The starting design is a nanobody set against the Salmonella enterica endoribonuclease GhoS.

Target: MNINTYIITFNDISNLPVKTAVLDAVLLPEGFSKIIADSYGIPRQLPLGSYAVINTMSKSGTERMIKFVCSKNLSIEPEFKTTLRDDYIF

Starting nanobody: QVQLQESGGGLVQAGGSLRLSCAASRSISSFNSMNWYRQPPGMQRELVATIDMYGITDYADSVKGRFTISRDRARNTVYLQMNSLKPEDTGVYYCNAIRFNAAGNRIYEYWGQGTQVTVSS

Numbering runs sequentially along each chain, with no antibody scheme. The nanobody's CDR2 lies against a target helix bearing Arg64, Met65 and Phe68, while CDR3 covers the target's N-terminus and nearby strands. Between them, binder Asn35 and Thr50 hydrogen-bond to target Thr56. All structures and binding changes here are computed, not measured.

Each candidate modifies the parent sequence, the best nanobody so far.

Problem: Met53 grazes target Glu30, while CDR3's Asn105 and Ile107 rest on target Ile36 and Ile3. Is M53S/N105G/I107T predicted to bind more tightly than the parent sequence?

Solution: No, less tightly. Ser53 and Gly105 make no lasting contact, and Thr107 only brushes Ile3. Smaller side chains probably give up useful packing.

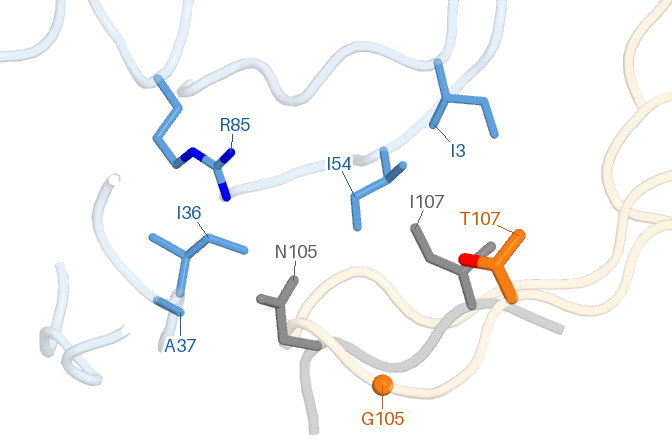
N105G/I107T near target Ile3 and Ile36, with old side chains gray, new ones orange and target residues blue. These views use one predicted model apiece and draw its polar contacts as dashes; the description keeps to bonds found in a majority of the models.

Problem: In CDR1, Ser33 skims target Thr56 and Asn35 hydrogen-bonds to it. Ile56 sits on target Met57, Met65 and Phe68, and Phe100 on target Gly31 and Ile54. Could S33F/N35D/I56V/F100Y boost predicted binding?

Solution: No, it likely reduces binding sharply, leaving no reliable pose. Bulk and charge beside Thr56 are suspects, as is the shorter valine.

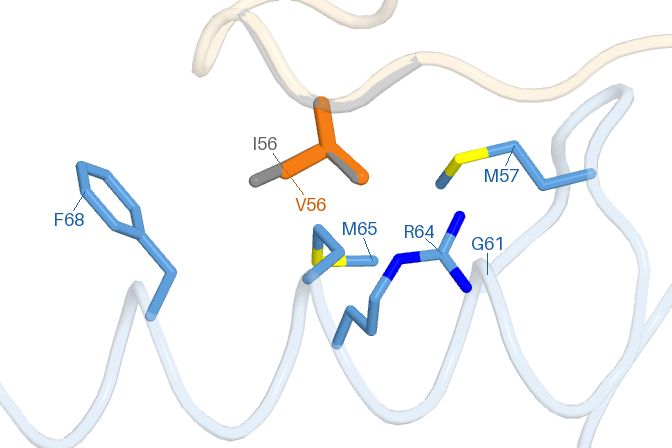
I56V, laid onto the parent's pose, beside target Met57, Met65 and Phe68.

Problem: Asn32 grazes target Glu30, Ile56 lies against the helix, and Ile98 and Glu109 touch target Ile3 and Met1. Does N32G/I56L/I98W/E109I retain, exceed or fall short of the parent's modelled binding?

Solution: It falls far short, with no dependable placement. Leucine's different branching may fit the helix poorly, but any of the changes could contribute.

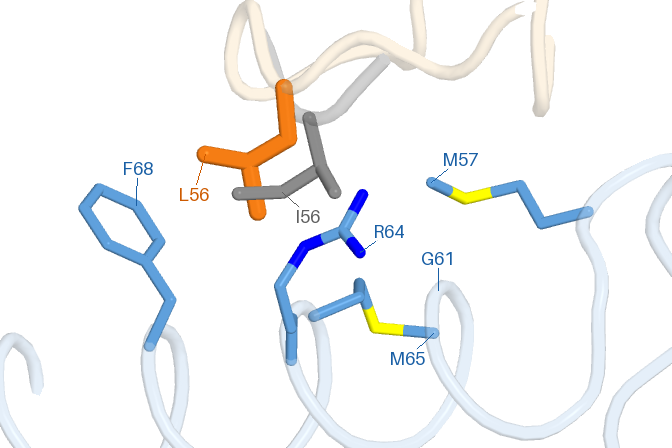
I56L beside target Met57, Met65 and Phe68.

Problem: CDR3's Ile98 rests on target Ile3. Is I98W alone predicted to help or hurt?

Solution: Neither, so isoleucine stays. Tryptophan keeps Ile3 and also reaches target Ile54, Asn55 and Thr56. There is apparently room for the ring, but extra contact need not bring a gain.

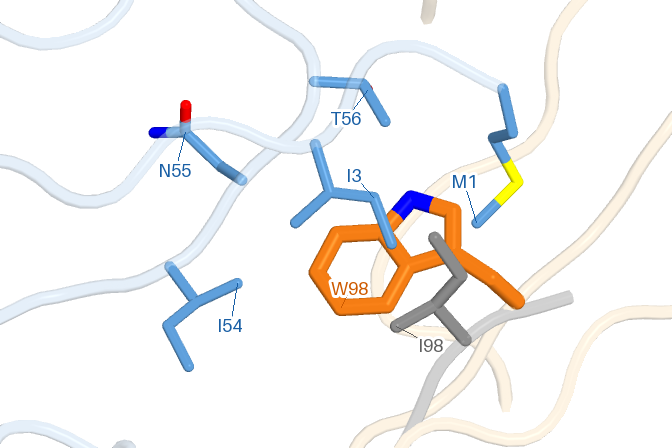
I98W among target Ile3, Ile54, Asn55 and Thr56.

Problem: In CDR3, Arg99 has no stable contact, Asn105 meets target Ile36, and Glu109 meets target Met1. Would R99K/N105D/E109Q be expected to bind any differently?

Solution: Yes, more strongly, and it becomes the parent sequence. Gln109 still touches Met1, while Lys99 and Asp105 hold no steady contact. The contacts don't explain the gain.

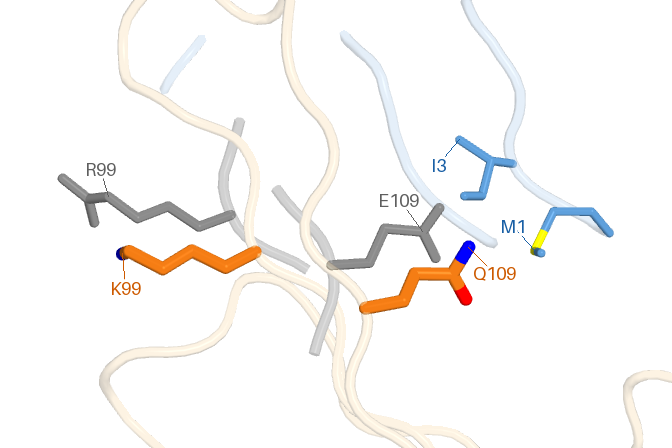
E109Q and R99K, with target Met1 and Ile3.

Problem: CDR3's Tyr108 makes no lasting target contact. Does Y108R do anything to predicted binding?

Solution: Not really, and it is set aside. Arginine doesn't engage the target either, which probably explains the indifference.

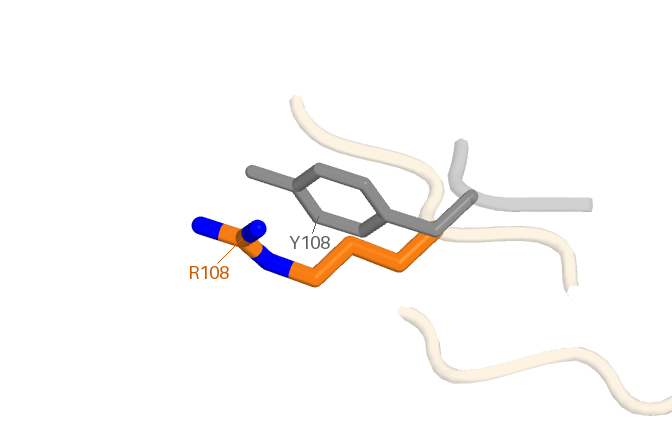
Y108R, with no target residue near enough to draw.

Problem: In CDR2, Met53 grazes target Glu30. Tyr54 hydrogen-bonds to that glutamate and covers target Met65, Phe68 and Val69. Asp58 touches target Met57, hydrogen-bonds to Ser58 and forms a salt bridge with Arg64. Is M53R/Y54R/D58A modelled to bind more tightly?

Solution: No, far less tightly, and no convincing pose emerges. Alanine cannot make any of Asp58's polar bonds, a plausible cause, though it isn't tested alone.

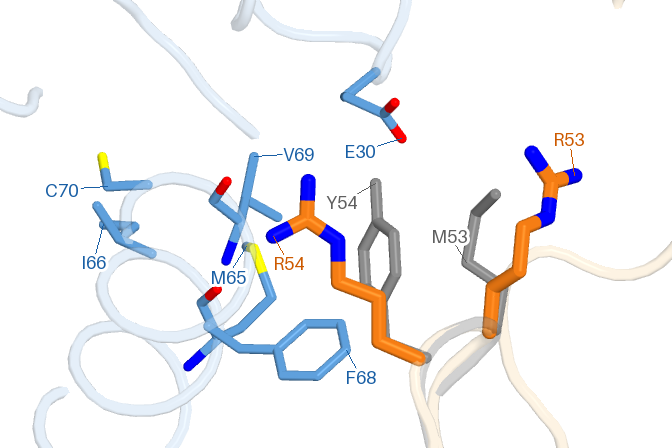
Y54R and M53R, laid onto the parent's pose, near target Glu30, Met65 and Phe68.

Problem: Met53, Tyr54 and Ile56 span the surface from target Glu30 to Met57. Could M53I/Y54R/I56T raise the expected affinity?

Solution: No, it likely lowers it greatly, and the pose becomes uncertain. Two polar replacements together may leave target Met65 and Phe68 without enough hydrophobic cover.

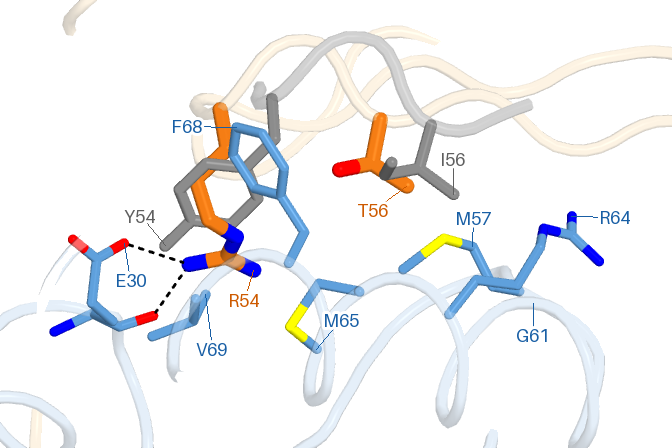
Y54R/I56T facing target Glu30, Met65 and Phe68.

Problem: Ser33 skims target Thr56, Ile56 rests on the helix, and Gln109 touches target Met1. Does S33Y/I56W/Q109W match, beat or trail the parent in predicted binding?

Solution: It trails badly, without a trustworthy pose. Three large aromatics may be more than the interface can accommodate.

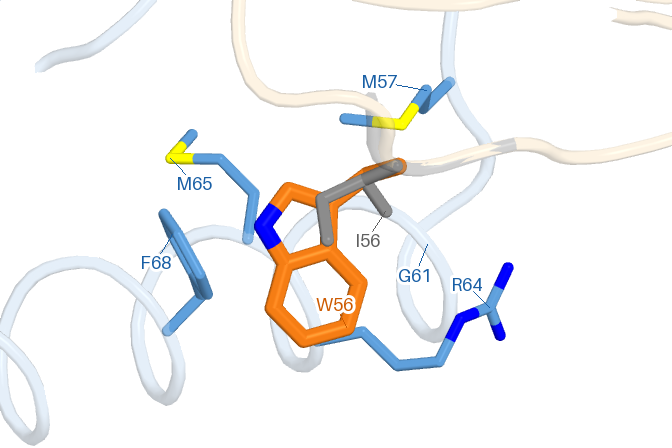
I56W, laid onto the parent's pose, beside target Met57, Met65 and Phe68.

Problem: Asp52 brushes target Met57 and Met65, where Ile56 also packs. Thr57's backbone hydrogen-bonds to target Arg64, and CDR3's Gly104 grazes target Ile54. Should D52S/I56L/T57I/G104R help or hurt in the model?

Solution: It hurts greatly, and the binder finds no settled placement. Every candidate replacing Ile56 has fared this way, suggesting a need for its shape, although each carries other changes.

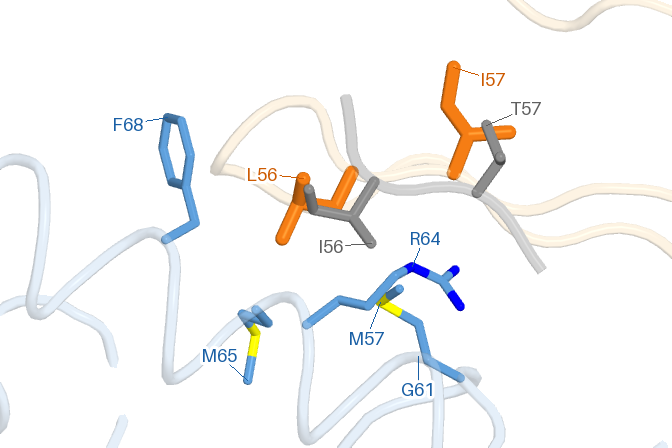
I56L/T57I beside target Arg64, Met65 and Phe68.

Problem: Asn32 and Tyr108 have no stable contacts here, Asp52 brushes the two target methionines, and Met53 grazes target Glu30. Would N32G/D52N/M53K/Y108R alter predicted binding?

Solution: Yes, it strengthens it, and all four changes carry forward. Lys53 forms a salt bridge with Glu30, while the other three make essentially the same contacts as before. That bridge is the likeliest contributor, perhaps helped by removing Asp52's nearby negative charge, but neither is isolated.

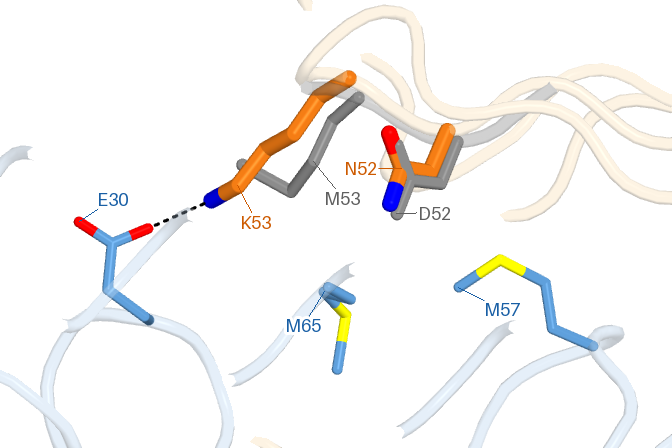
D52N/M53K with target Glu30, Met57 and Met65.

Problem: Gly104 now lightly touches target Gly31. Does G104R by itself affect computed binding?

Solution: Yes, it strengthens it, giving a new parent sequence. The arginine has no steady contact, but binder Ser33 gains a hydrogen bond to target Thr56, and binder Ala102 and Asp105 settle onto target Ile54 and Ala37. Replacing a flexible glycine may reshape CDR3, a benefit presumably masked by its earlier companions.

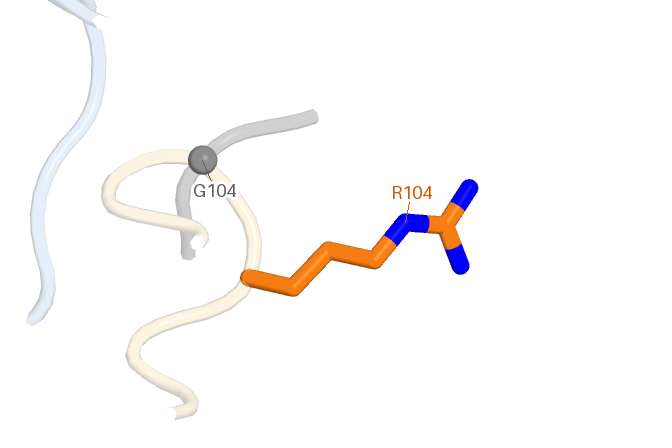
G104R, with the old binder laid onto the new pose and no target residue near enough to draw.

Problem: Asp58 bonds to target Ser58 and Arg64. Phe100 covers target Ile54 and Asn55, Ala102 touches Ile54, and Asp105 meets target Ala37 and pairs with Arg85. Is D58S/F100I/A102G/D105N predicted to bind more tightly?

Solution: No, much less tightly, with no credible pose. Removing the acidic partners of both target arginines is a likely reason.

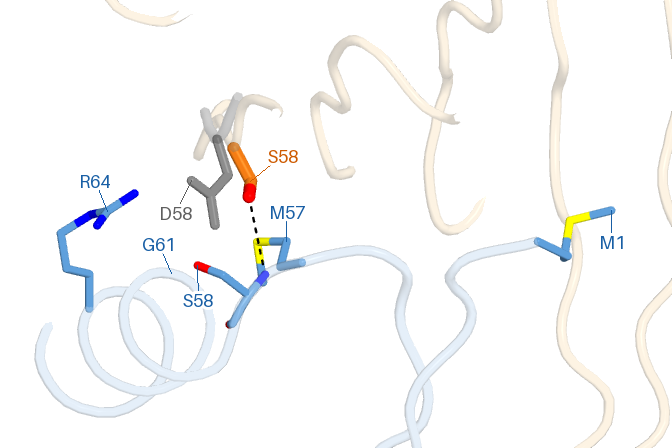
D58S near target Met57, Ser58 and Arg64.

Problem: Tyr54 hydrogen-bonds to target Glu30 and lies across Met65, Phe68 and Val69. Could Y54R alone boost modelled binding?

Solution: No, binding likely stays level, and tyrosine remains. Arg54 pairs with Glu30 and keeps Phe68, but loses Met65 and Val69, and Lys53 loses its own salt bridge. The new bridge seems merely to replace the old. This also suggests Y54R alone doesn't account for the earlier steep drops, although the parent has since changed.

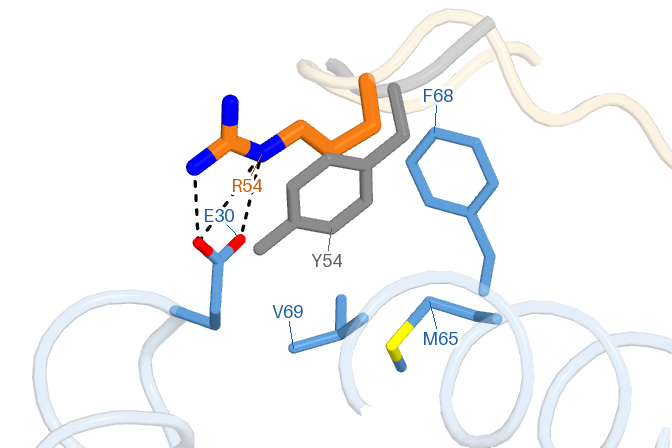
Y54R with target Glu30, Met65, Phe68 and Val69.

Problem: Tyr54 spans Glu30 and the target helix, Tyr59 brushes target Met1, Phe100 covers target Ile54 and Asn55, and Asn101 grazes Ile54. Does Y54H/Y59L/F100Y/N101S retain, exceed or fall short of the parent's predicted binding?

Solution: It falls short. His54 keeps the Glu30 hydrogen bond and Phe68 but misses Met65 and Val69. Tyr100 adds hydrogen bonds to target Thr56, while Leu59 and Ser101 remain peripheral. Histidine may lose packing without arginine's compensating charge, though the blame cannot be assigned.

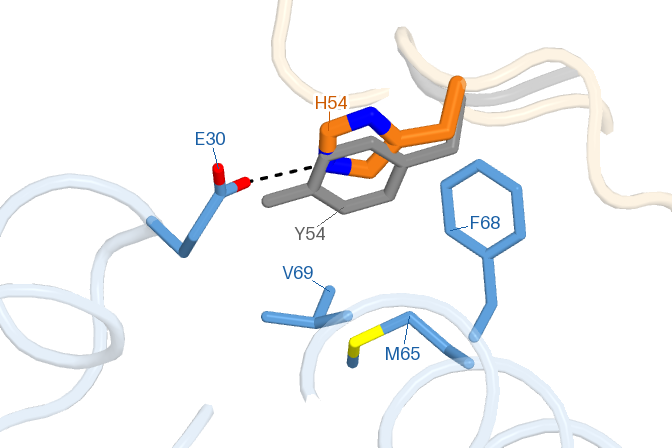
Y54H with target Glu30, Met65, Phe68 and Val69.

Problem: Lys53 pairs with target Glu30, Phe100 covers target Ile54 and Asn55, and Asp105 engages target Ala37 and Arg85. Is K53R/F100I/D105N expected to help or hurt?

Solution: It hurts. Arg53 preserves its salt bridge, but Ile100 reaches only Ile54, and neutral Asn105 gives up Ala37 and Arg85. The CDR3 losses are the probable cause.

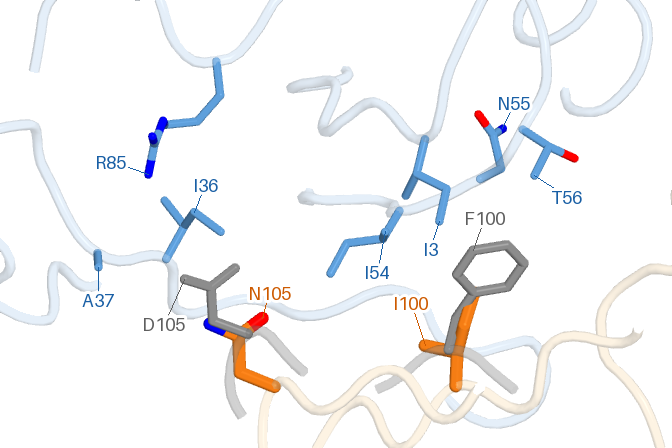
F100I/D105N near target Ala37, Ile54, Asn55 and Arg85.

The best design carries N32G/D52N/M53K/R99K/G104R/N105D/Y108R/E109Q. It is predicted to bind far better than the start, with a confidently modelled interface.

Final nanobody: QVQLQESGGGLVQAGGSLRLSCAASRSISSFGSMNWYRQPPGMQRELVATINKYGITDYADSVKGRFTISRDRARNTVYLQMNSLKPEDTGVYYCNAIKFNAARDRIRQYWGQGTQVTVSS

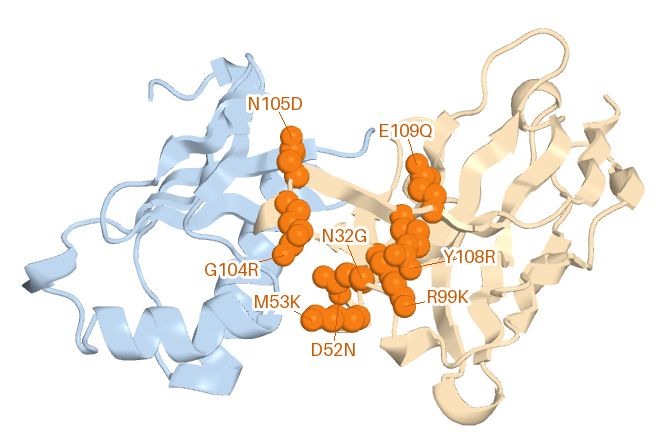
The final complex, with the target pale blue, the binder pale orange and changed side chains as orange spheres.

For this target, the predictions favor a hydrophobic core ringed by matched charges. Binder Ile56 and Tyr54 cover the helix at target Met65 and Phe68, with arginine tolerated at 54. Phe100 covers target Ile54, and Ile98 and Ile107 meet target Ile3. Around them, the design pairs Lys53 with target Glu30, Asp58 with target Arg64 and Asp105 with target Arg85. Small polar side chains at binder 33, 35 and 50 hydrogen-bond to target Thr56.

The clearest single gain is arginine for glycine at binder 104, apparently acting indirectly. The cautions rest on combined changes: avoid replacing Ile56 or Phe100, neutralizing Asp58 or Asp105, and putting an aromatic ring at binder 33.